# Nanobody mutants against a bacterial PTS EIIB domain

The target was the PTS EIIB type-1 domain of the PTS system beta-glucoside-specific EIIBCA component from Dickeya chrysanthemi.

Target sequence: MNYETLASEIRDGVGGQENIISVIHCATRLRFKLRDNTNANADALKNNPGIIMVVESGGQFQVVVGNQVADVYQALLSLDGMARFS

Starting nanobody, numbered sequentially along the chain: EVQLVESGGGLVQPGGSLRLSCAASGFSLYFFFLYWVRQAPGKGLEWVSEINSNTGETKYPQSVRGRFTISRDNAKNTLYLQMNSLRPEDTAVYYCAKKSGLSSADYVGGVRIVRGQGTLVTVSS

Backbone model:
């Protein structure tokens, strides 16, 4: 899996960088705070083979990527316009 | 930069057909909900179609159901609206639109959108 490609697909699937308020990660999940969760295309995320599942919980939009989450997070912050979330 | 460029509008007689196109750049249609909206003279923006570009699922309001068909070509990054059985009431500027999280975006039918410059469709004898 190309981490840069997966990160770009996740950014788009959560509604693009303009929909992201903040992003952090835990052991297996990217944890987004989105301006509007309905702007995310949950189908596009769920259909991505690099994504295990999508969970909306605790005011967060969570994208479960597994043990490689730290690498995916760094790739996400490296995308054009995404460094502001670090 | 997100850009949406509509084309294909024109003058058509009642009962006629027209196909609108929307060239998208700066994003891949595949990951987004896409829309056609219209604005008739003296009226607000009205939703006329929605597509989930990932799944191909579509939705239409009753006013156009059975006459309008939204579709997309993800490889060409292009959205289409096939309009059949056109009526004078369909006269409007038609906009291709992307769902957006921006607070400054237009608000149509409970959804925030970013739209292009539009293409005029006139249905008149």
């Amino acid at each position: 899996m190309n981490y840069e490609t997966l990160a770009s697909e996740i950014r788009d699937g959560v509604g693009g960088q303009e929909n992201i308020i903040s992003v952090i990660h835990c052991a297996t999940r990217l944890r987004f705070k989105l301006r509007d969760n309905t702007n995310a295309n949950a189908d596009a995320l769920k259909n991505n083979p690099g994504i295990i599942m999508v969970v909306e919980s605790g005011g967060q939009f969570q994208v479960v990527v597994g043990n490689q989450v730290a690498d995916v997070y760094q790739a996400l912050l490296s995308l054009d316009g995404m460094a502001r979330f670090s | 930069e997100v850009q949406l460029v509509e084309s294909g509008g024109g003058l058509v007689q009642p009962g006629g057909s027209l196909r609108l196109s929307c060239a998208a750049s700066g994003f891949s249609l595949y990951f987004f909900f896409l829309y056609w909206v219209r604005q008739a003279p003296g009226k607000g923006l009205e939703w006329v179609s929605e597509i989930n570009s990932n799944t191909g699922e579509t939705k239409y309001p009753q006013s156009v159901r059975g006459r309008f068909t939204i579709s997309r070509d993800n490889a060409k990054n292009t959205l289409y609206l096939q309009m059949n059985s056109l009526r004078p009431e369909d006269t409007a500027v038609y906009y291709c639109a992307k769902k957006s999280g921006l607070s400054s975006a237009d608000y149509v039918g409970g959804v925030r959108i970013v739209r292009g410059q539009g293409t005029l469709v006139t249905v008149s004898s």

None of these binders was made or assayed, so every structure and every effect on binding is a prediction.

## CDR1 and the target surface around D12

The first mutant carried F32E, which gave a far lower predicted affinity than the starting design, the initial baseline. The binder's F32, in CDR1, had rested against the target's D12 and G15, and with glutamate there the binder could not be placed reliably on the target. Glycine leaves its backbone exposed to a flat ring, so the mutation probably removed a good fit while also bringing a negative charge close to an aspartate.

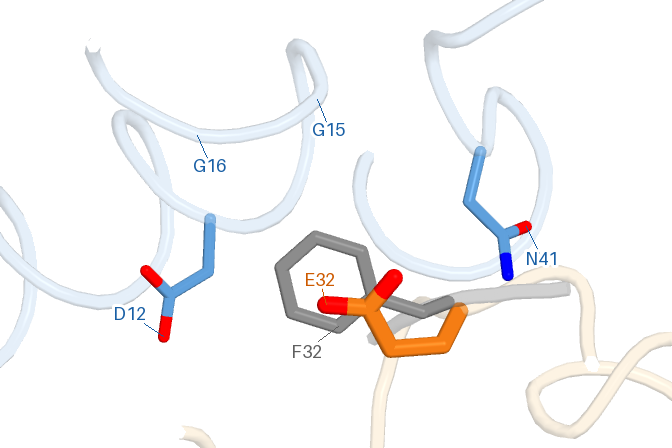
F32E laid onto the earlier design's pose, with the old side chain in gray, the new one in orange and target residues D12, G15, G16 and N41 in blue. In every panel, a dashed line is a polar contact in that particular model; the text goes by what most predictions agree on, which may be fewer bonds.

F32Y rendered the binder neither more nor less potent in predicted binding. Tyrosine preserved the ring's contacts with the target's D12 and G15 and added a hydrogen bond to D12. That bond may have done little more than replace bonds to water, and the baseline kept its phenylalanine.

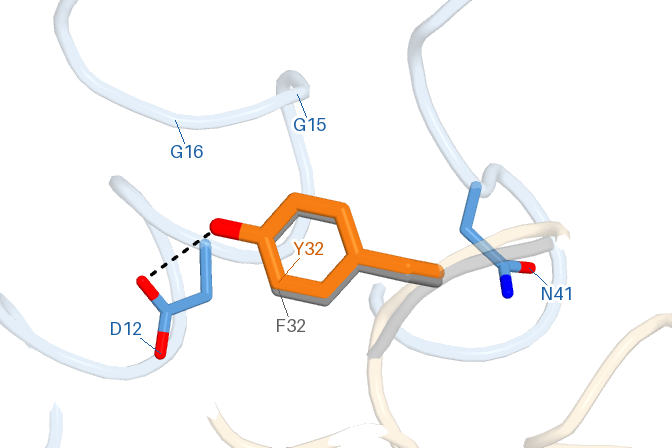
F32Y beside target residues D12, G15, G16 and N41.

## CDR3 and the target's E18

When S100T and G101A were introduced together into the baseline, predicted binding improved greatly. In CDR3, T100 retained the serine's backbone hydrogen bond to the target's N39 and gained a hydrogen bond to E18. G101 had only grazed the target's N19, R35 and N39, whereas A101 settled against E18, N19 and R35. Nearby, the binder's K99 stopped packing against the target's T38.

Each mutation added a methyl group, which plausibly filled space and restrained the loop, although their shares of the gain could not be separated here. The double mutant became the baseline.

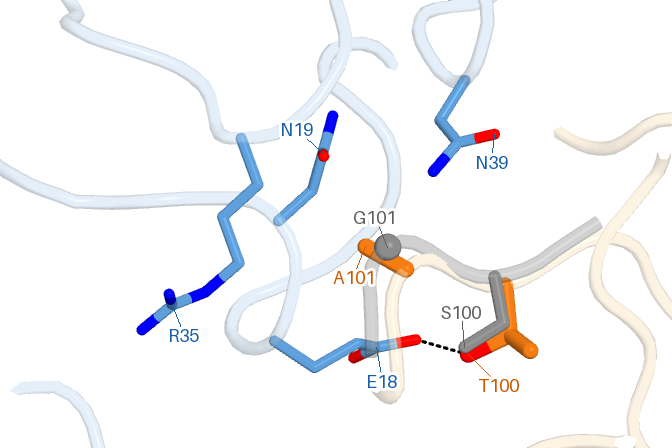
S100T and G101A with target residues E18, N19, R35 and N39.

## Side chains across the three CDRs

In the mutant combining F32Y and T55S, the binder's modelled hold on the target was much weaker. Y32 again lay against the target's D12 and G15 and hydrogen-bonded to D12. In CDR2, T55 had leaned on the target's D43, which the smaller serine scarcely reached. The earlier neutrality of F32Y cast suspicion on T55S, but the baseline had since changed and T55S was never tried alone. Neither mutation was kept.

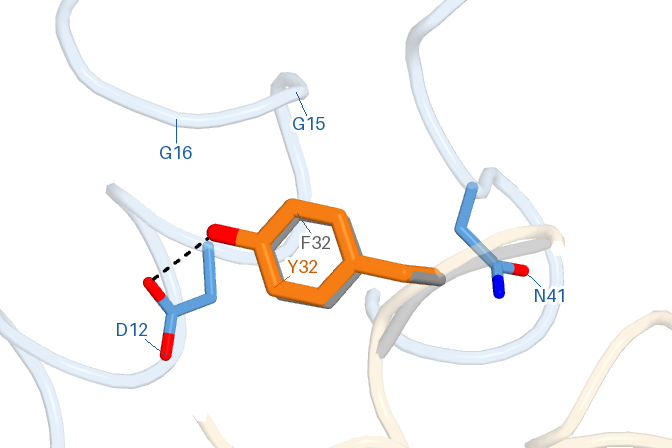
F32Y in the double mutant, near target residues D12, G15, G16 and N41.

As far as predicted binding went, F32H was strongly detrimental. Histidine still met the target's D12 but lost the contact with G15. Its smaller, more polar ring apparently could not cover the patch as phenylalanine had, so aromatic character alone seemed insufficient.

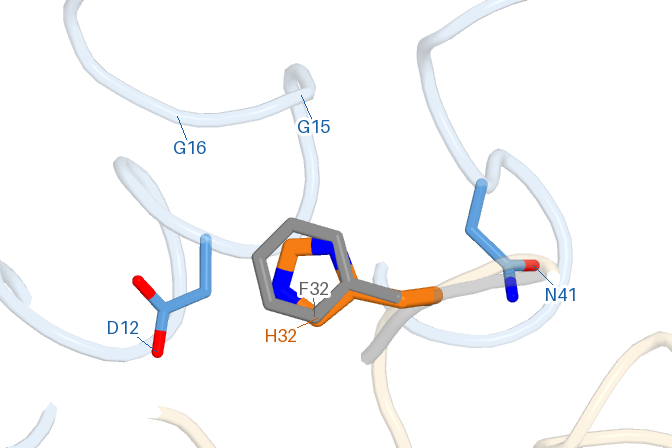
F32H with target residues D12, G15, G16 and N41.

Introduced together, T55K and A101Q severely compromised the computed affinity. The binder's T55 had contacted the target's D43, and A101 had fitted against E18, N19 and R35, but the mutant yielded no trustworthy complex. Lysine might have been expected to pair with the aspartate, while glutamine may have been too large for the alanine's place. Either could have caused the loss, and both were dropped.

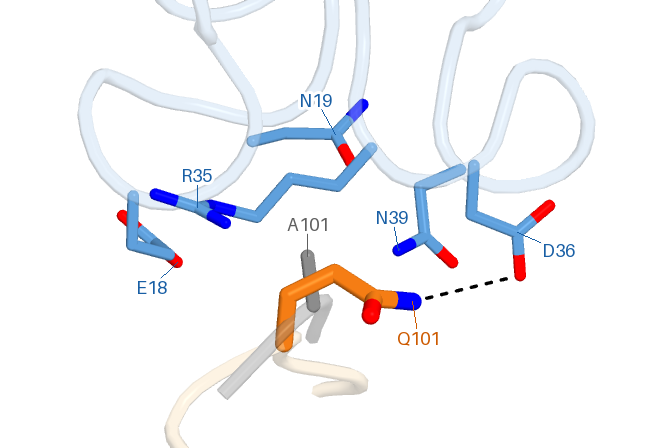
A101Q among target residues E18, N19, R35, D36 and N39.

F31E rendered the binder far less potent in predicted binding. The ring of F31, in CDR1, had lain against the target's E9 and D12, and with glutamate no convincing bound arrangement emerged. Acidic residues can offer their methylene groups to a ring, but their charges would be expected to repel another carboxylate. The baseline stayed as it was.

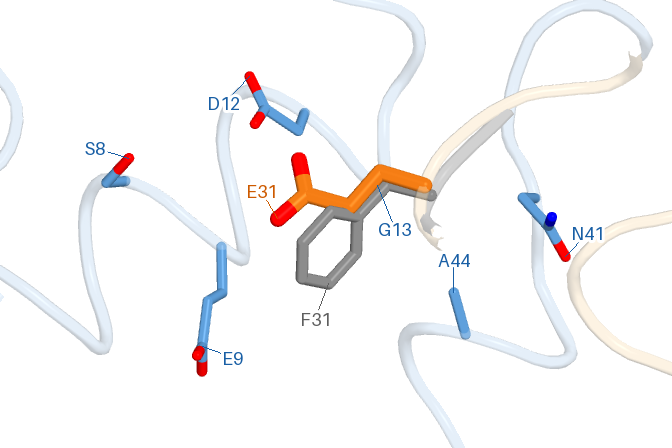
F31E laid onto the earlier design's pose, with target residues including E9, D12, G13 and A44.

## CDR3 along the target's E18, T38 and N39

When K99L and L102N were introduced into the baseline, modelled binding declined sharply. Leucine at binder position 99 still touched the target's N39, but its side chain could not make the lysine's hydrogen bond to the backbone of T38. L102 had rested on the target's E18, whereas N102 found no lasting partner. Either loss could have contributed, and the pair was not carried forward.

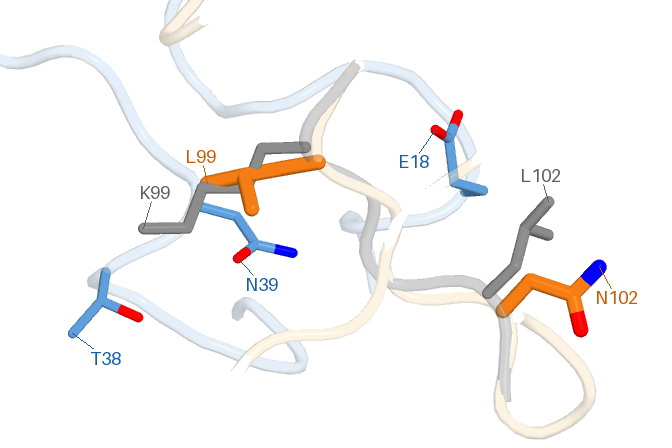
K99L and L102N with target residues E18, T38 and N39.

In the T100G mutant, the binder's predicted hold on the target was weaker. The backbone hydrogen bond to the target's N39 survived, since it needed no side chain, but the hydrogen bond to E18 disappeared. A new contact between the binder's L102 and the target's R35 did not compensate. Threonine therefore seemed to contribute in its own right, through its bond to E18, by stiffening the loop, or both, and it was retained.

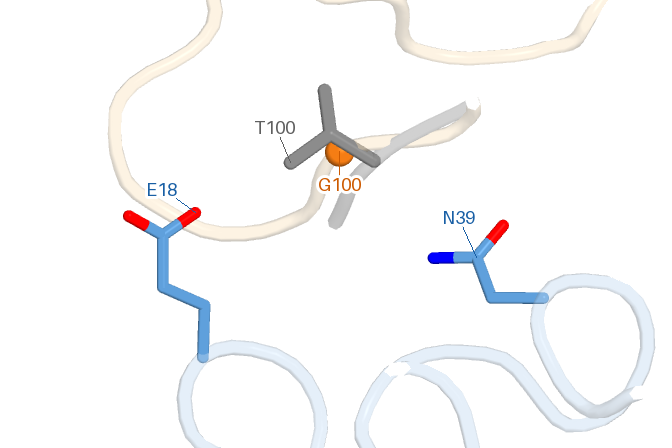
T100G beside target residues E18 and N39.

## CDR2 near the target's N41 and D43

For predicted binding, N52L was beneficial. The binder's N52 had hydrogen-bonded to the target's N41 and D43, while leucine only brushed N41. Other contacts also went: binder F33 left target N41, binder T55 left target D43, and binder N54 lost its hydrogen bond to target N47.

In exchange, CDR1 engaged more fully. The backbone of its S28 hydrogen-bonded to the target's D12, and its Y30 lay against the target's A44 and hydrogen-bonded to N47. The gain thus seemed to come from a reseating of the binder more than from any contact of the leucine itself. This mutant became the baseline.

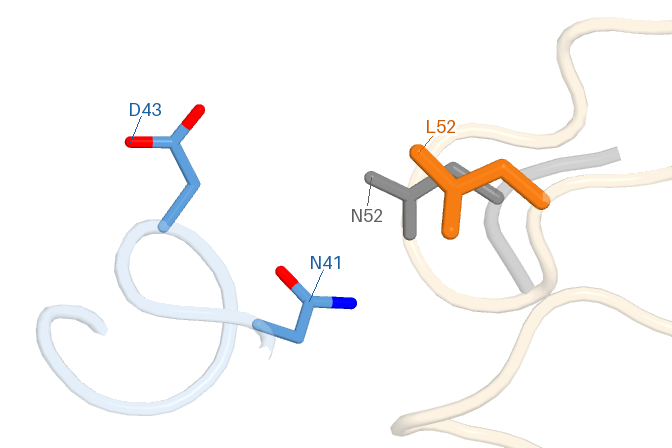
N52L with target residues N41 and D43.

Added to that design, S53G gave an improved predicted affinity. Neither serine nor glycine at this binder position made a persistent contact with the target, and elsewhere the binder's A101 lost its packing against the target's R35, so the contacts did not explain the result. Glycine may have allowed CDR2 a more comfortable backbone conformation. The mutation was carried into the baseline.

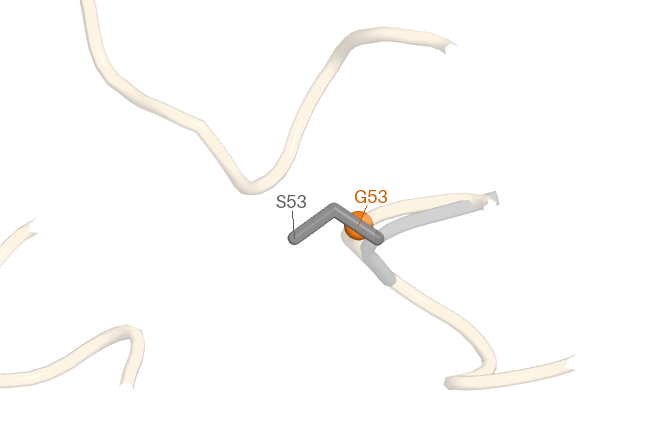
S53G, with no target residue near enough to be drawn.

## The CDR1 rings and the CDR3 contacts with E18

F32Q left the binder far less potent in predicted binding. In the baseline, F32 still covered the target's D12 and G15, and with glutamine the complex could not be modelled with confidence. Glutamine is uncharged, so repulsion was probably not the whole explanation for the earlier F32E result. Both mutations had removed the ring.

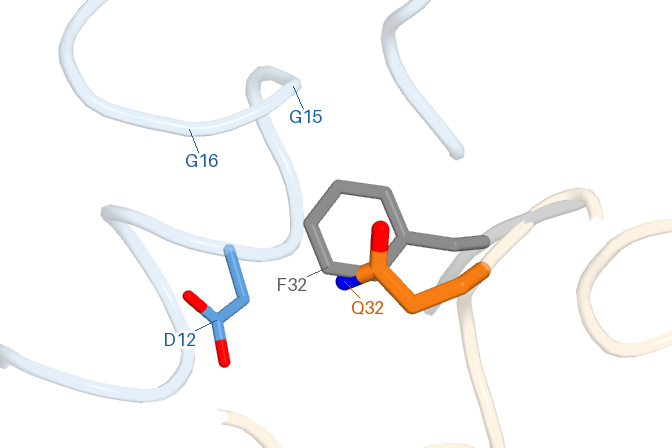
F32Q laid onto the earlier design's pose, beside target residues D12, G15 and G16.

When F32K was introduced into the baseline, computed binding declined steeply. A lysine could in principle have formed a salt bridge with the target's D12, yet no dependable binding mode was found. A flexible, oppositely charged chain was evidently no substitute for a broad ring over D12 and G15, and F32 stayed.

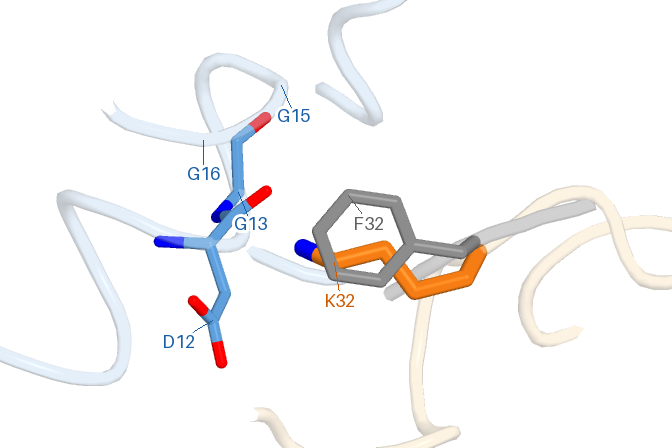
F32K laid onto the earlier design's pose, with target residues D12, G13, G15 and G16.

In the F31Q mutant, the binder's expected hold on the target was much weaker. By this stage F31 nestled among the target's E9, D12, G13 and A44, and its backbone hydrogen-bonded to N41. With glutamine, the binder's position became uncertain. A polar amide presumably could not replace a ring that bridged helical residues from separate stretches of the target, and the mutation was discarded.

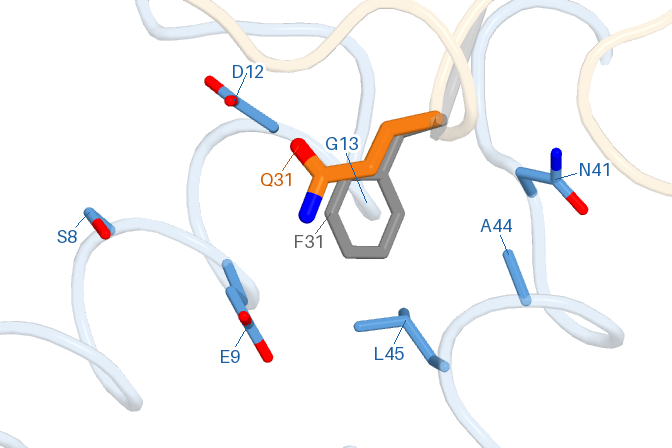
F31Q laid onto the earlier design's pose, among target residues including E9, D12, G13, N41 and A44.

As far as modelled binding went, F31Q combined with K98T was also highly detrimental. Besides removing the ring, this mutant gave up the lysine that formed a salt bridge with the target's E18, and it produced no credible complex. Because F31Q alone had already caused a large loss, the cost of K98T remained unknown. The baseline was unchanged.

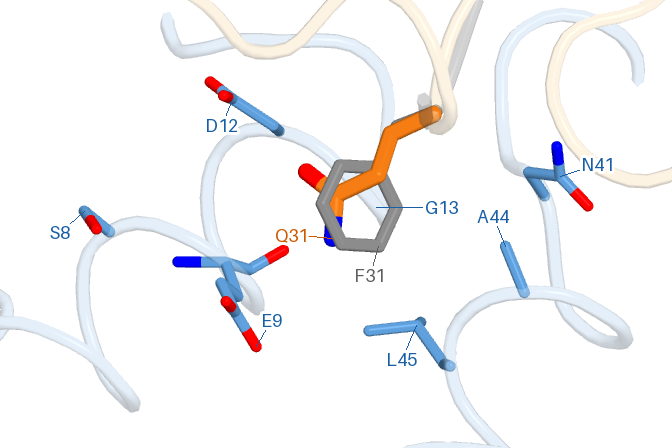
F31Q in the double mutant, laid onto the earlier design's pose near target residues including E9, D12, G13, N41 and A44.

Introduced into the binder, L102S gave a predicted affinity that was roughly conserved. Leucine had lain against the target's E18, while serine made only glancing contact, which suggested that this packing mattered little. It also hinted that K99L had been the costlier partner of L102N, although both the replacement and the baseline differed. L102 was kept.

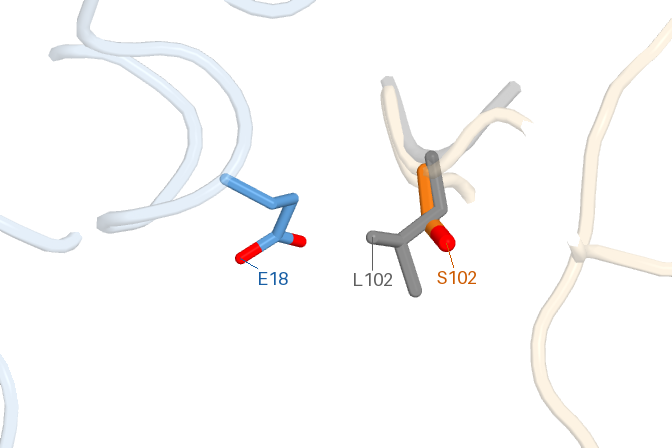
L102S beside target residue E18.

F31I rendered the binder much less potent in predicted binding. Phenylalanine had fitted against the target's E9, D12, G13 and A44, but with isoleucine no well-defined complex was obtained. Hydrophobicity alone therefore seemed inadequate, and the site probably needed the reach and flat shape of the ring. The mutation was not kept.

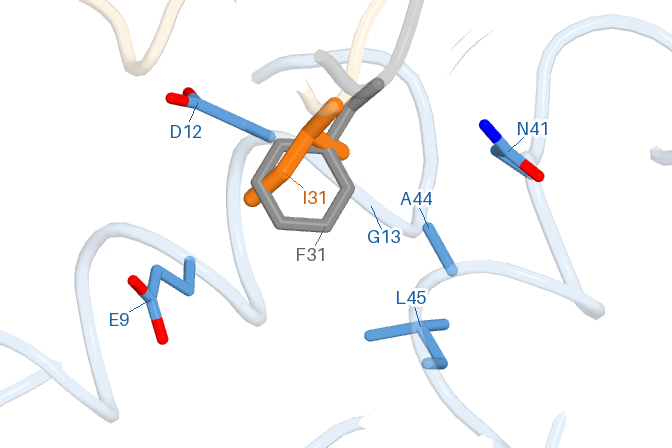
F31I with target residues E9, D12, G13, N41, A44 and L45.

## The interface as a whole

The best design carried N52L, S53G, S100T and G101A. It was predicted to bind far better than the starting nanobody, and its interface was modelled with confidence.

Final sequence: EVQLVESGGGLVQPGGSLRLSCAASGFSLYFFFLYWVRQAPGKGLEWVSEILGNTGETKYPQSVRGRFTISRDNAKNTLYLQMNSLRPEDTAVYYCAKKTALSSADYVGGVRIVRGQGTLVTVSS

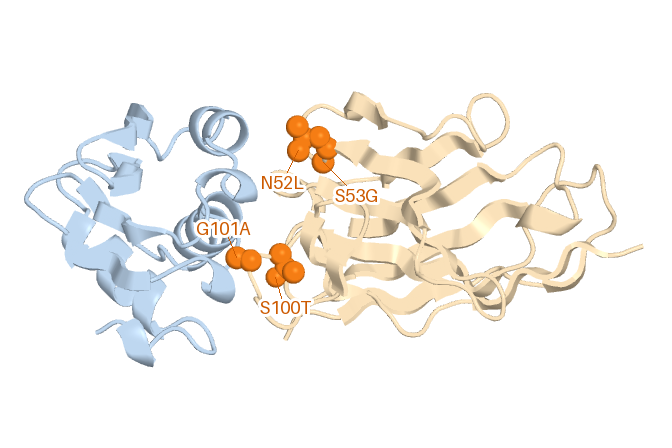
The final complex, with the target in pale blue, the binder in pale orange and the side chains that differ from the start as orange spheres.

Above all, the predictions favored large, flat rings in the binder's CDR1: phenylalanine at 31 against the target's E9, D12, G13 and A44, and phenylalanine at 32 over D12 and G15. Tyrosine was tolerated at 32 in the starting design. Every other replacement tried at these positions was strongly disfavored, whether it was a charged residue, glutamine, histidine at 32 or isoleucine at 31.

In CDR3, the predictions favored threonine at 100, bonded to the target's E18 and N39, together with a compact alanine at 101. They also supported keeping the binder's K98 for its salt bridge to E18, keeping K99 for its hydrogen bonding to T38, and avoiding bulk at 101, although those positions were changed only in double mutants. Position 102 accepted either leucine or serine.

In CDR2, the predictions favored leucine at 52 and glycine at 53, apparently through indirect effects, and gave no support for replacing T55. Extra hydrogen bonds or complementary charges did not by themselves ensure better predicted binding, and the favored designs all preserved the fit of the CDR1 rings.